# Mutations in a minibinder against S-adenosylmethionine decarboxylase

The binder covered a mixed surface on S-adenosylmethionine decarboxylase proenzyme from Actinomycetes, comprising basic and acidic helical patches, adjoining loops, nonpolar strand residues and the C-terminal stretch.

Target sequence: MTSYDFSGVHVMADVYEIDRDAVDDEALIISGLTRGINRSGATLCGTQVKRFSPSGLTALFLLSESHVSVHTYPEQNSLFFDAFTCGSTCDPVLIVEELLAALGPCKHRMKVVNRGVEEARHAVNLALALR

Starting binder, 78 residues: GSMTINELIAELRAKMDEAEAAGDEARYKKLMQAHQALTKLKYGNPDDFYDGDFDPNPSPEIRAAWEVLQKYVEEVLQ

The predicted pose of the binder on its target:
């Protein structure tokens, strides 16, 4: 059993120049994100999808202590992604990387924010201590 | 010389694929933790890592963290 801190990692990504067939493919996106969630060490609890006309979707993934969301804009070959995972045991960037691999050639802009009490400084100090 | 941050991330992903295929859970977790640390450094500091590559003039704090983490990750990859 591990201790719990008020901390977590939030990943935000804009993904663009995505192939139209890929960004419009709900099954591709859901399977890519599910694979990423499983590989990240997170536990998937449930999924909700809202589909829009004529195209596009919002998908929300409830994780044990966190979430993943995606909002697609097929007419602009783009999507928004965000994931939050609590603590230090999950790798949320891996989730978006699996999505990127599933989408094929595309571009992205990503930002990672450490949340809660001084997590960013703790992460740097931990890297130094691992030496 | 030394691998770039993008090259290290790619190599970690390749090694994670290998460990997963081998069922080596301990190896996978160690690689994943290294990947987590490295991607937090890269994407948590966008002014210091442009287009996925290291800025030639990063802040002193980020440069110091990169030097330590680069060596650690290279050791983990062995």
């Amino acid at each position: 059993m591990t201790s719990y801190d008020f901390s977590g990692v939030h990943v935000m990504a804009d993904v663009y120049e995505i192939d139209r067939d890929a960004v419009d493919d709900e099954a591709l996106i859901i399977s890519g994100l599910t694979r990423g969630i499983n590989r990240s060490g997170a536990t998937l609890c449930g999924t909700q999808v809202k589909r829009f006309s004529p195209s596009g979707l919002t998908a929300l993934f409830l994780l044990s202590e966190s979430h993943v969301s995606v909002h697609t804009y097929p007419e602009q070959n783009s999507l928004f992604f965000d994931a939050f995972t609590c603590g230090s045991t999950c790798d949320p960037v891996l989730i978006v990387e699996e999505l990127l691999a599933a989408l094929g050639p595309c571009k992205h802009r990503m930002k990672v924010v450490n949340r809660g009490v001084e997590e960013a400084r703790h992460a740097v100090n931990l890297a130094l201590a691992l030496r | 010389g030394s691998m770039t941050i993008n090259e290290l991330i790619a190599e970690l992903r390749a090694k994670m694929d290998e460990a997963e295929a081998a069922g080596d859970e301990a190896r996978y977790k160690k690689l994943m933790q290294a990947h987590q640390a490295l991607t937090k450094l890269k994407y948590g500091n966008p002014d210091d890592f442009y287009d996925g590559d290291f800025d030639p003039n990063p802040s002193p704090e980020i440069r110091a963290a990169w030097e330590v983490l680069q060596k650690y990750v290279e050791e983990v990859l062995q």

The binder's first helix faced target Arg35, Arg39, Leu94, Glu97 and Glu98. Its second ran past target Asp91 and Val93 toward Met110 and Val112, and its third met Leu130 and Arg131. All structures and binding effects described here came from computation, not measurement.

Every mutation was in the binder. Each variant was compared with the parent sequence, the best design up to that point.

## Glu20Ala + Glu61Leu

Glu20, in the first helix, formed salt bridges with target Arg35 and Arg39, while Glu61, in the third, grazed target Arg121. All told, this variant was predicted to bind far more weakly. Ala20 made no lasting contact, Leu61 only brushed target Val124, and binder Arg13 lost its bridge to Glu98. Removing an acid from the basic patch was the likeliest cause.

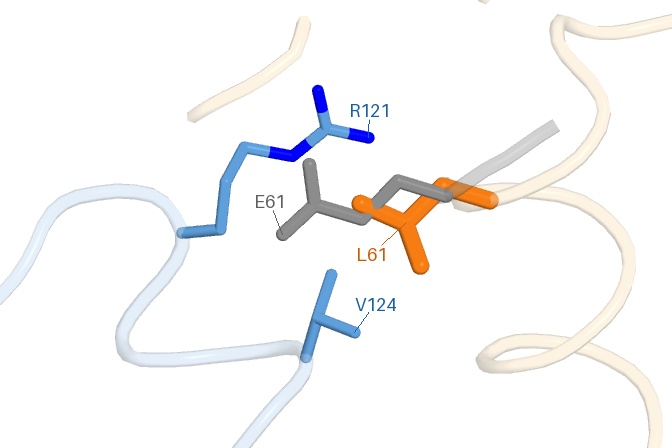
Glu61Leu near target Arg121 and Val124, with the old side chain gray, the new one orange and target residues blue. Here and below, any dashes link polar atoms that lie close in one sampled model; a bond that most other predictions lack is treated as absent in the text.

## Arg13Gln + Lys40His + Tyr43Phe + Glu75Lys

Arg13 bridged to target Glu97 and Glu98. In the second helix, Lys40 touched target Val9 and Tyr43 lay against Met110 and Val112; Glu75, in the third, skimmed Arg131. Modeling suggested that the binder lost much of its affinity. No reliable complex emerged, so the cause remained uncertain, although glutamine could not have preserved Arg13's salt bridges.

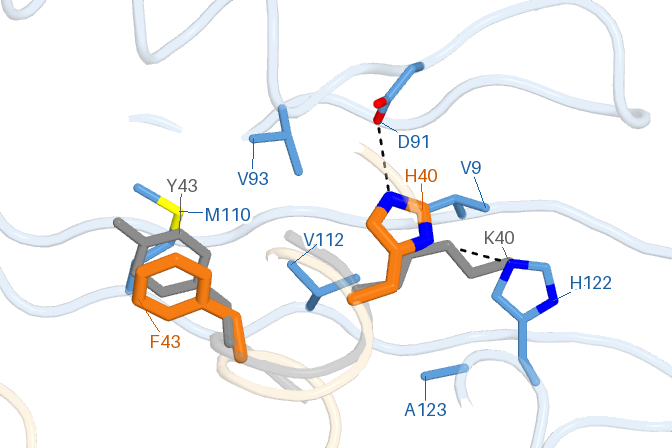
Lys40His and Tyr43Phe with target Val9, Val93, Met110 and Val112.

## Lys71Ala + Tyr72Glu

In the third helix, Lys71 lightly touched target Arg131, and Tyr72 rested on Leu130 and Arg131. In the models, this pair seemed neutral for binding, and the parent was kept. Ala71 made no persistent contact, while Glu72 paired with Arg131, perhaps compensating for the lost aromatic packing.

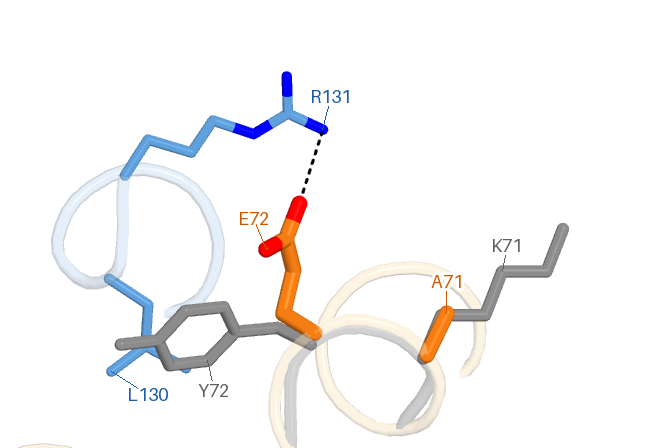
Tyr72Glu and Lys71Ala beside target Leu130 and Arg131.

## Asp17Trp + Thr39Asn

Asp17, in the first helix, formed a salt bridge with target Arg39, and Thr39, in the second, sat against target Val93. When introduced together, these mutations severely impaired predicted binding. The binder could not be placed with confidence. Either the loss of an acid or the more polar side chain beside Val93 could have been responsible.

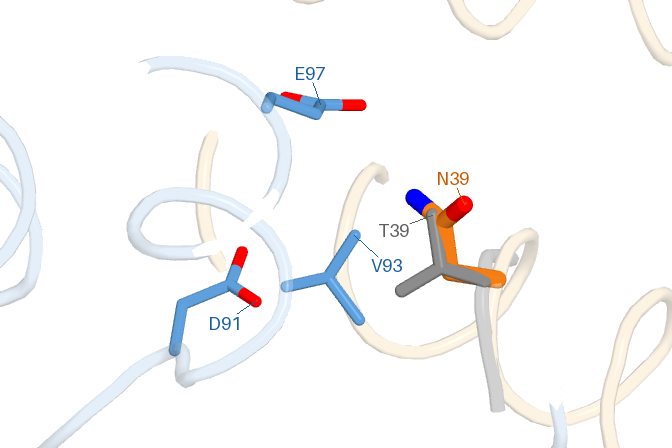
Thr39Asn near target Asp91, Val93 and Glu97.

## His35Arg + Glu75Gln

His35, in the second helix, hydrogen-bonded to target Asp91 and Glu97 while contacting Val93 and Leu94; Glu75 grazed Arg131. With these mutations, the target was expected to find the binder a looser partner. Arg35 formed salt bridges with both acids but lost the nonpolar contacts, binder Thr39 left Val93, and Gln75 lay free. The compact histidine ring probably fitted this mixed site better.

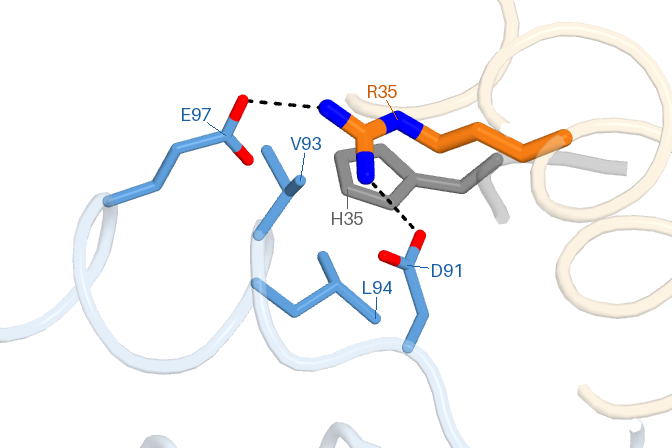
His35Arg among target Asp91, Val93, Leu94 and Glu97.

## Met32Arg + Gln36Lys + Ala37Ile + Ile62Val

In the second helix, Met32 lay against target Ser40 and Asp91, and Gln36 hydrogen-bonded to the backbone of Ser88 and Cys90. Neither Ala37 nor third-helix Ile62 held a contact. The predicted effect was stronger binding, and this variant became the parent sequence.

Arg32 kept methionine's contacts, reached target Leu94 and hydrogen-bonded to the backbone of Arg39. Lys36 added a bond to the Gly87 backbone, Ile37 met Leu126, and Val62 stayed clear. Added hydrogen bonding and nonpolar burial may both have helped, but no mutation was tested alone.

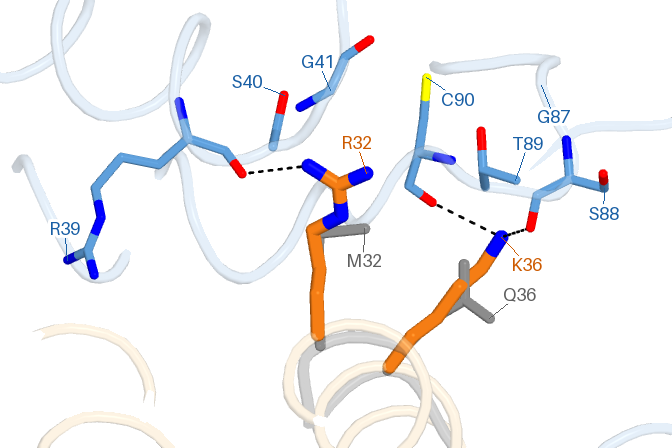
Gln36Lys and Met32Arg with target Arg39, Ser40, Gly87, Ser88 and Cys90.

## Lys36Gln + Lys40Gln

Lys36 bonded to the backbone of target Gly87, Ser88 and Cys90, and Lys40 to target Asn114 and His122. Overall, this variant was predicted to bind about as well as the parent, which was retained. Gln36 kept the Ser88 and Cys90 bonds, and Gln40 touched Val9. Neither positive charge appeared essential.

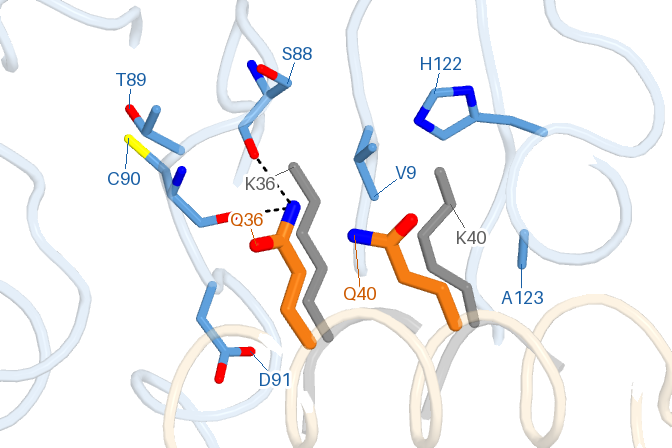
Lys36Gln and Lys40Gln with target Val9, Ser88, Cys90 and His122.

## Glu20Lys + Glu61Arg

Glu20 paired with target Arg39, and Glu61 leaned on Arg121. Modeling suggested a large loss of affinity. Arg61 found target Val124 and Asn125, but Lys20 had no stable partner, and binder Arg13 again lost Glu98. Both charge reversals occurred beside target arginines, probably turning attraction into repulsion.

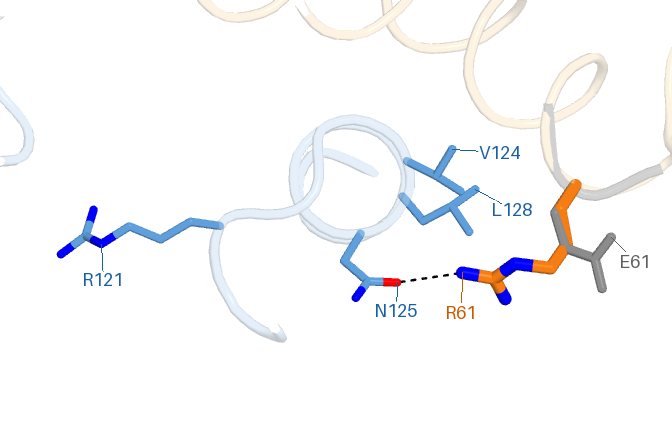
Glu61Arg near target Arg121, Val124, Asn125 and Leu128.

## Arg32Thr + Leu41Tyr + Leu69Tyr + Tyr72Leu

Arg32 bonded to the target Arg39 backbone and contacted Ser40, Asp91 and Leu94. Leu41 brushed target Ala123 and Val124, Leu69 touched Ala127, and Tyr72 touched Leu130. This combination seemed to hurt modeled binding badly. Thr32 reached only Asp91, neither new tyrosine settled against the target, and Leu72 met Ala127. A shortened residue 32 and disturbed third-helix packing were both plausible causes.

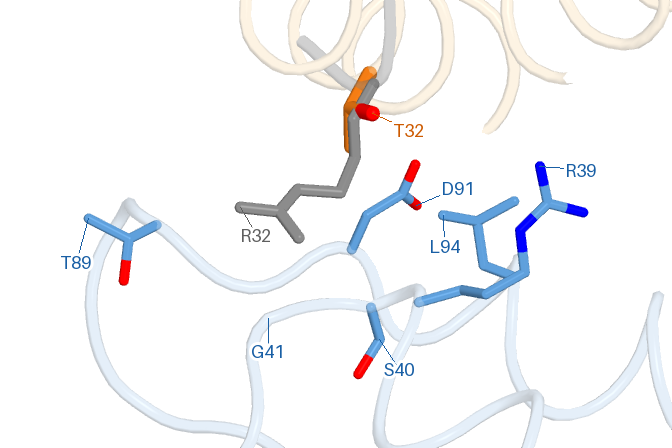
Arg32Thr with target Arg39, Ser40, Asp91 and Leu94.

## Arg32Ile + Val68Leu

Arg32 held the target Arg39 backbone, while third-helix Val68 contacted Ala127 and Arg131. Once introduced, these mutations greatly impaired predicted binding. Ile32 still touched Ser40, Asp91 and Leu94 but could not supply the hydrogen bond. Leu68 lost contact and binder Ala65 left Val124, so a poorer fit of the third helix may have contributed.

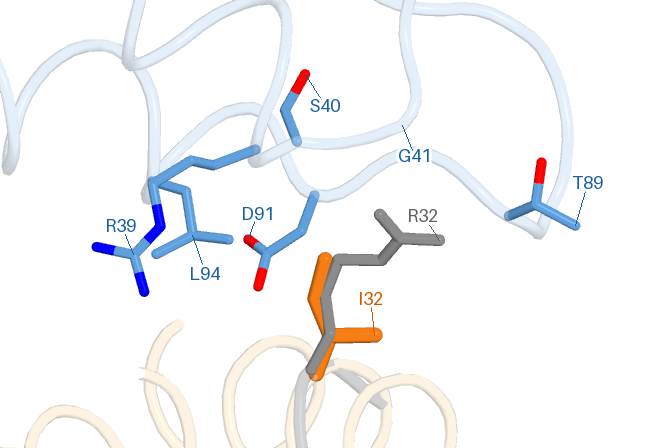
Arg32Ile with target Arg39, Ser40, Asp91 and Leu94.

## Glu20Arg + Tyr43Phe

Glu20 bridged to target Arg39. Tyr43 covered Met110 and Val112 and shared a backbone hydrogen bond with the latter. So engineered, the binder was expected to be a much looser partner. Phe43 kept the packing without that bond, while Arg20 bonded to target Asn38 instead of Arg39. Binder Arg13 once more lost Glu98, which pointed to Glu20 as the change shared with earlier losses.

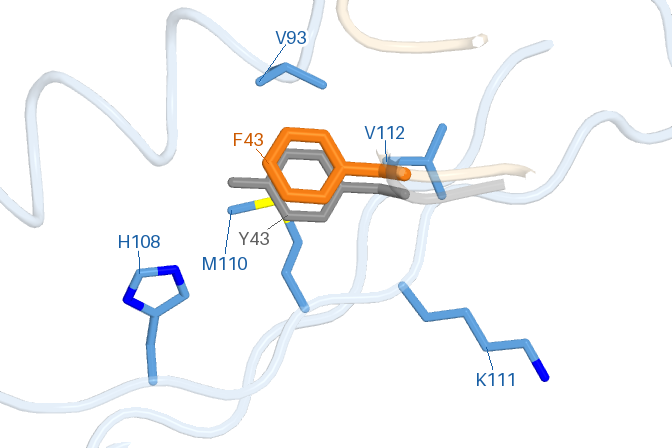
Tyr43Phe beside target Val93, Met110 and Val112.

## Arg32His + Tyr43Arg

Arg32 spanned target Arg39, Ser40, Asp91 and Leu94, and Tyr43 covered Met110 and Val112. The computed effect was far weaker binding. No dependable arrangement was found, leaving the reason open. Histidine lacked arginine's reach, and a charge may have suited the nonpolar strand poorly.

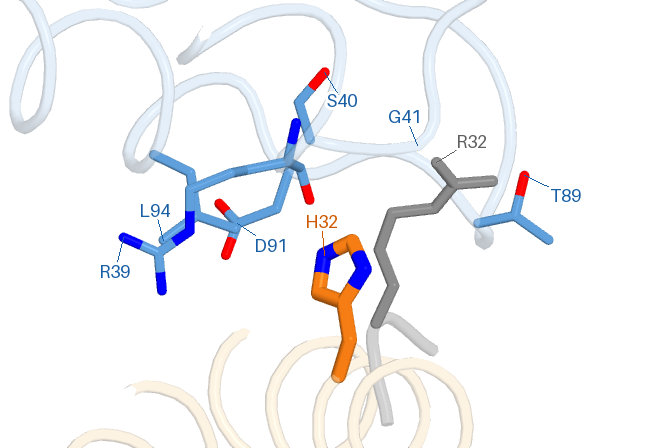
Arg32His near target Arg39, Ser40, Asp91 and Leu94.

## Arg32Tyr + Tyr72Ile

Arg32 bonded to the target Arg39 backbone, and Tyr72 rested on Leu130. Taken together, the mutations were predicted to weaken binding greatly. The models gave no trustworthy complex to inspect. Since Tyr72 had been replaced before without apparent cost, suspicion fell more on the bulky ring at position 32.

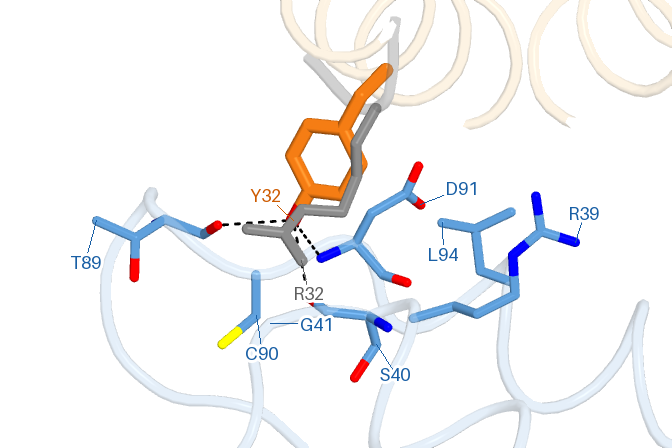
Arg32Tyr near target Arg39, Ser40, Asp91 and Leu94.

## Gln33His + Gly44Glu

Gln33 grazed target Ser88, and Gly44, at the end of the second helix, skimmed Val112. Modeling suggested that the binder gained affinity, and this variant became the parent. His33 made no regular contact. Glu44 lay against target Val112 and Ala123 and hydrogen-bonded to Asn114 and the Ala123 backbone. It probably supplied the gain by filling space that glycine left empty, although it was not tested alone.

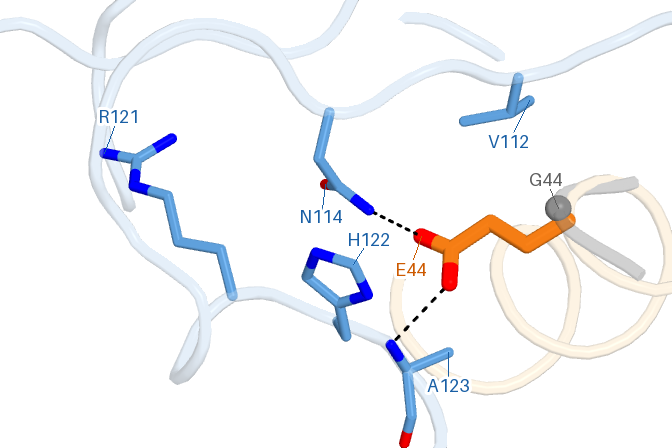
Gly44Glu among target Val112, Asn114 and Ala123.

## Arg32Met + Glu44Ser

Arg32 bonded to the target Arg39 backbone, and Glu44 linked Val112, Asn114 and Ala123. This pair seemed to hurt binding in the models. Met32 preserved the packing but not the hydrogen bond, and Ser44 bonded only to the Val112 backbone. Both positions apparently benefited from a long side chain with a polar tip, though their shares could not be separated.

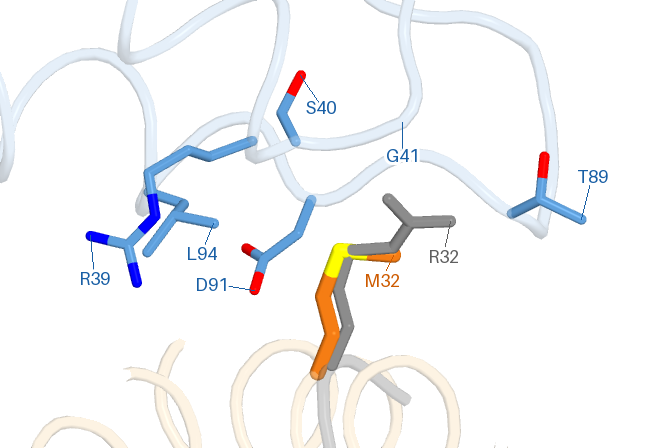
Arg32Met with target Arg39, Ser40, Asp91 and Leu94.

## Tyr28Phe + Lys40Glu

Tyr28, in the second helix, lay against target Arg39 and bonded to its backbone. Lys40 bonded to target Asn114 and the Arg121 backbone. When introduced, these mutations improved predicted binding, and both were carried forward.

Phe28 kept the Arg39 packing, Glu40 touched target Val9, and binder Asn45 gained a hydrogen bond to Arg121. Several other hydrogen bonds disappeared, including the backbone bond from Tyr43, so contacts alone did not explain the gain. A more negative surface near Arg121 may have helped.

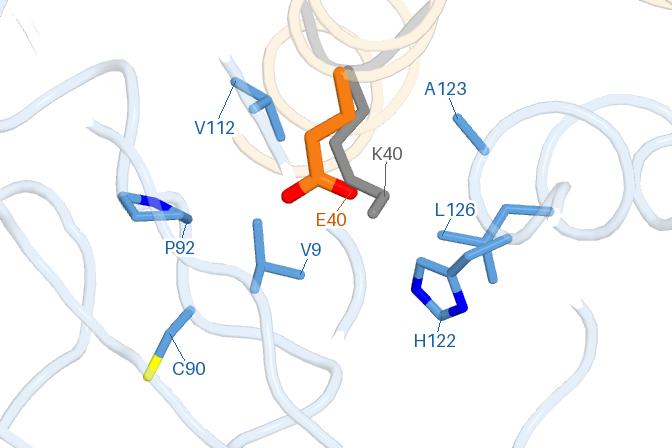
Lys40Glu near target Val9, Val112, His122 and Ala123.

## Arg32Tyr + Ala65Leu

Arg32 still held the target Arg39 backbone, and third-helix Ala65 nestled against Val124 and Leu128. With this pair, the target was expected to find the binder a far looser partner. No credible complex was obtained. Tyrosine may again have fitted poorly, or leucine may have crowded a site suited to alanine.

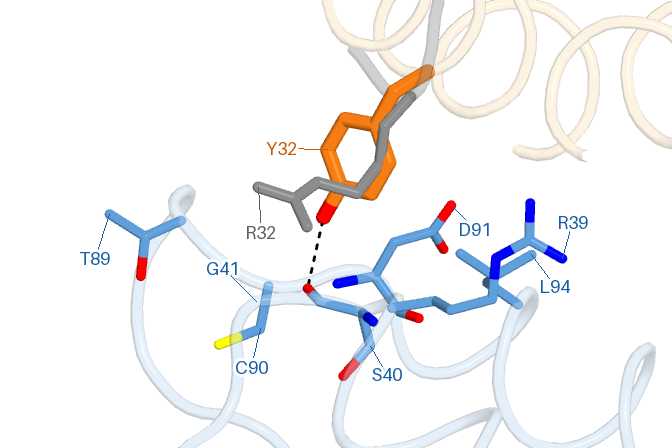
Arg32Tyr beside target Arg39, Ser40, Asp91 and Leu94.

## What the target wanted from a binder

The best design was the Tyr28Phe + Lys40Glu variant, which also carried Met32Arg, Gln33His, Gln36Lys, Ala37Ile, Gly44Glu and Ile62Val. Its interface was modeled with confidence, and its predicted binding was far stronger than that of the starting binder.

Final sequence: GSMTINELIAELRAKMDEAEAAGDEARFKKLRHAHKILTELKYENPDDFYDGDFDPNPSPEVRAAWEVLQKYVEEVLQ

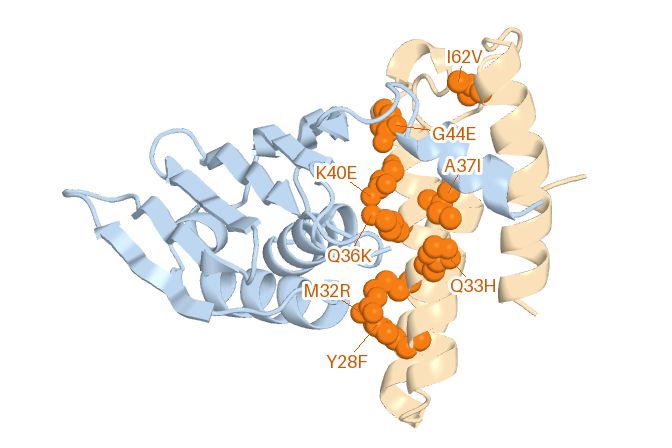
The final complex, with the target pale blue, the binder pale orange and side chains that differ from the start shown as orange spheres.

Because mutations came in groups, preferences at single positions remained inferences. In the binder's first helix, the predictions favored complementary charge: Asp17 and Glu20 facing the target's arginines, and Arg13 facing Glu97 and Glu98.

In the second helix, they favored a long, flexible hydrogen-bond donor at 32, a compact histidine at 35, and a glutamate at 44 reaching target Asn114 and Ala123. Lysine or glutamine served at 36, and position 40 needed no positive charge. Phe28 against target Arg39, Thr39 against Val93 and Tyr43 over Met110 and Val112 supplied packing.

The target's C-terminal helix was best met by modest nonpolar side chains: binder Ile37, Leu41, Ala65, Val68 and Leu69. Positions 71 and 72 appeared more forgiving.

The predictions argued against removing or reversing the first helix's charges, placing branched or aromatic residues at 32, exchanging His35 for arginine, shortening Glu44, and enlarging the residues that faced the C-terminal helix at 41, 65, 68 and 69.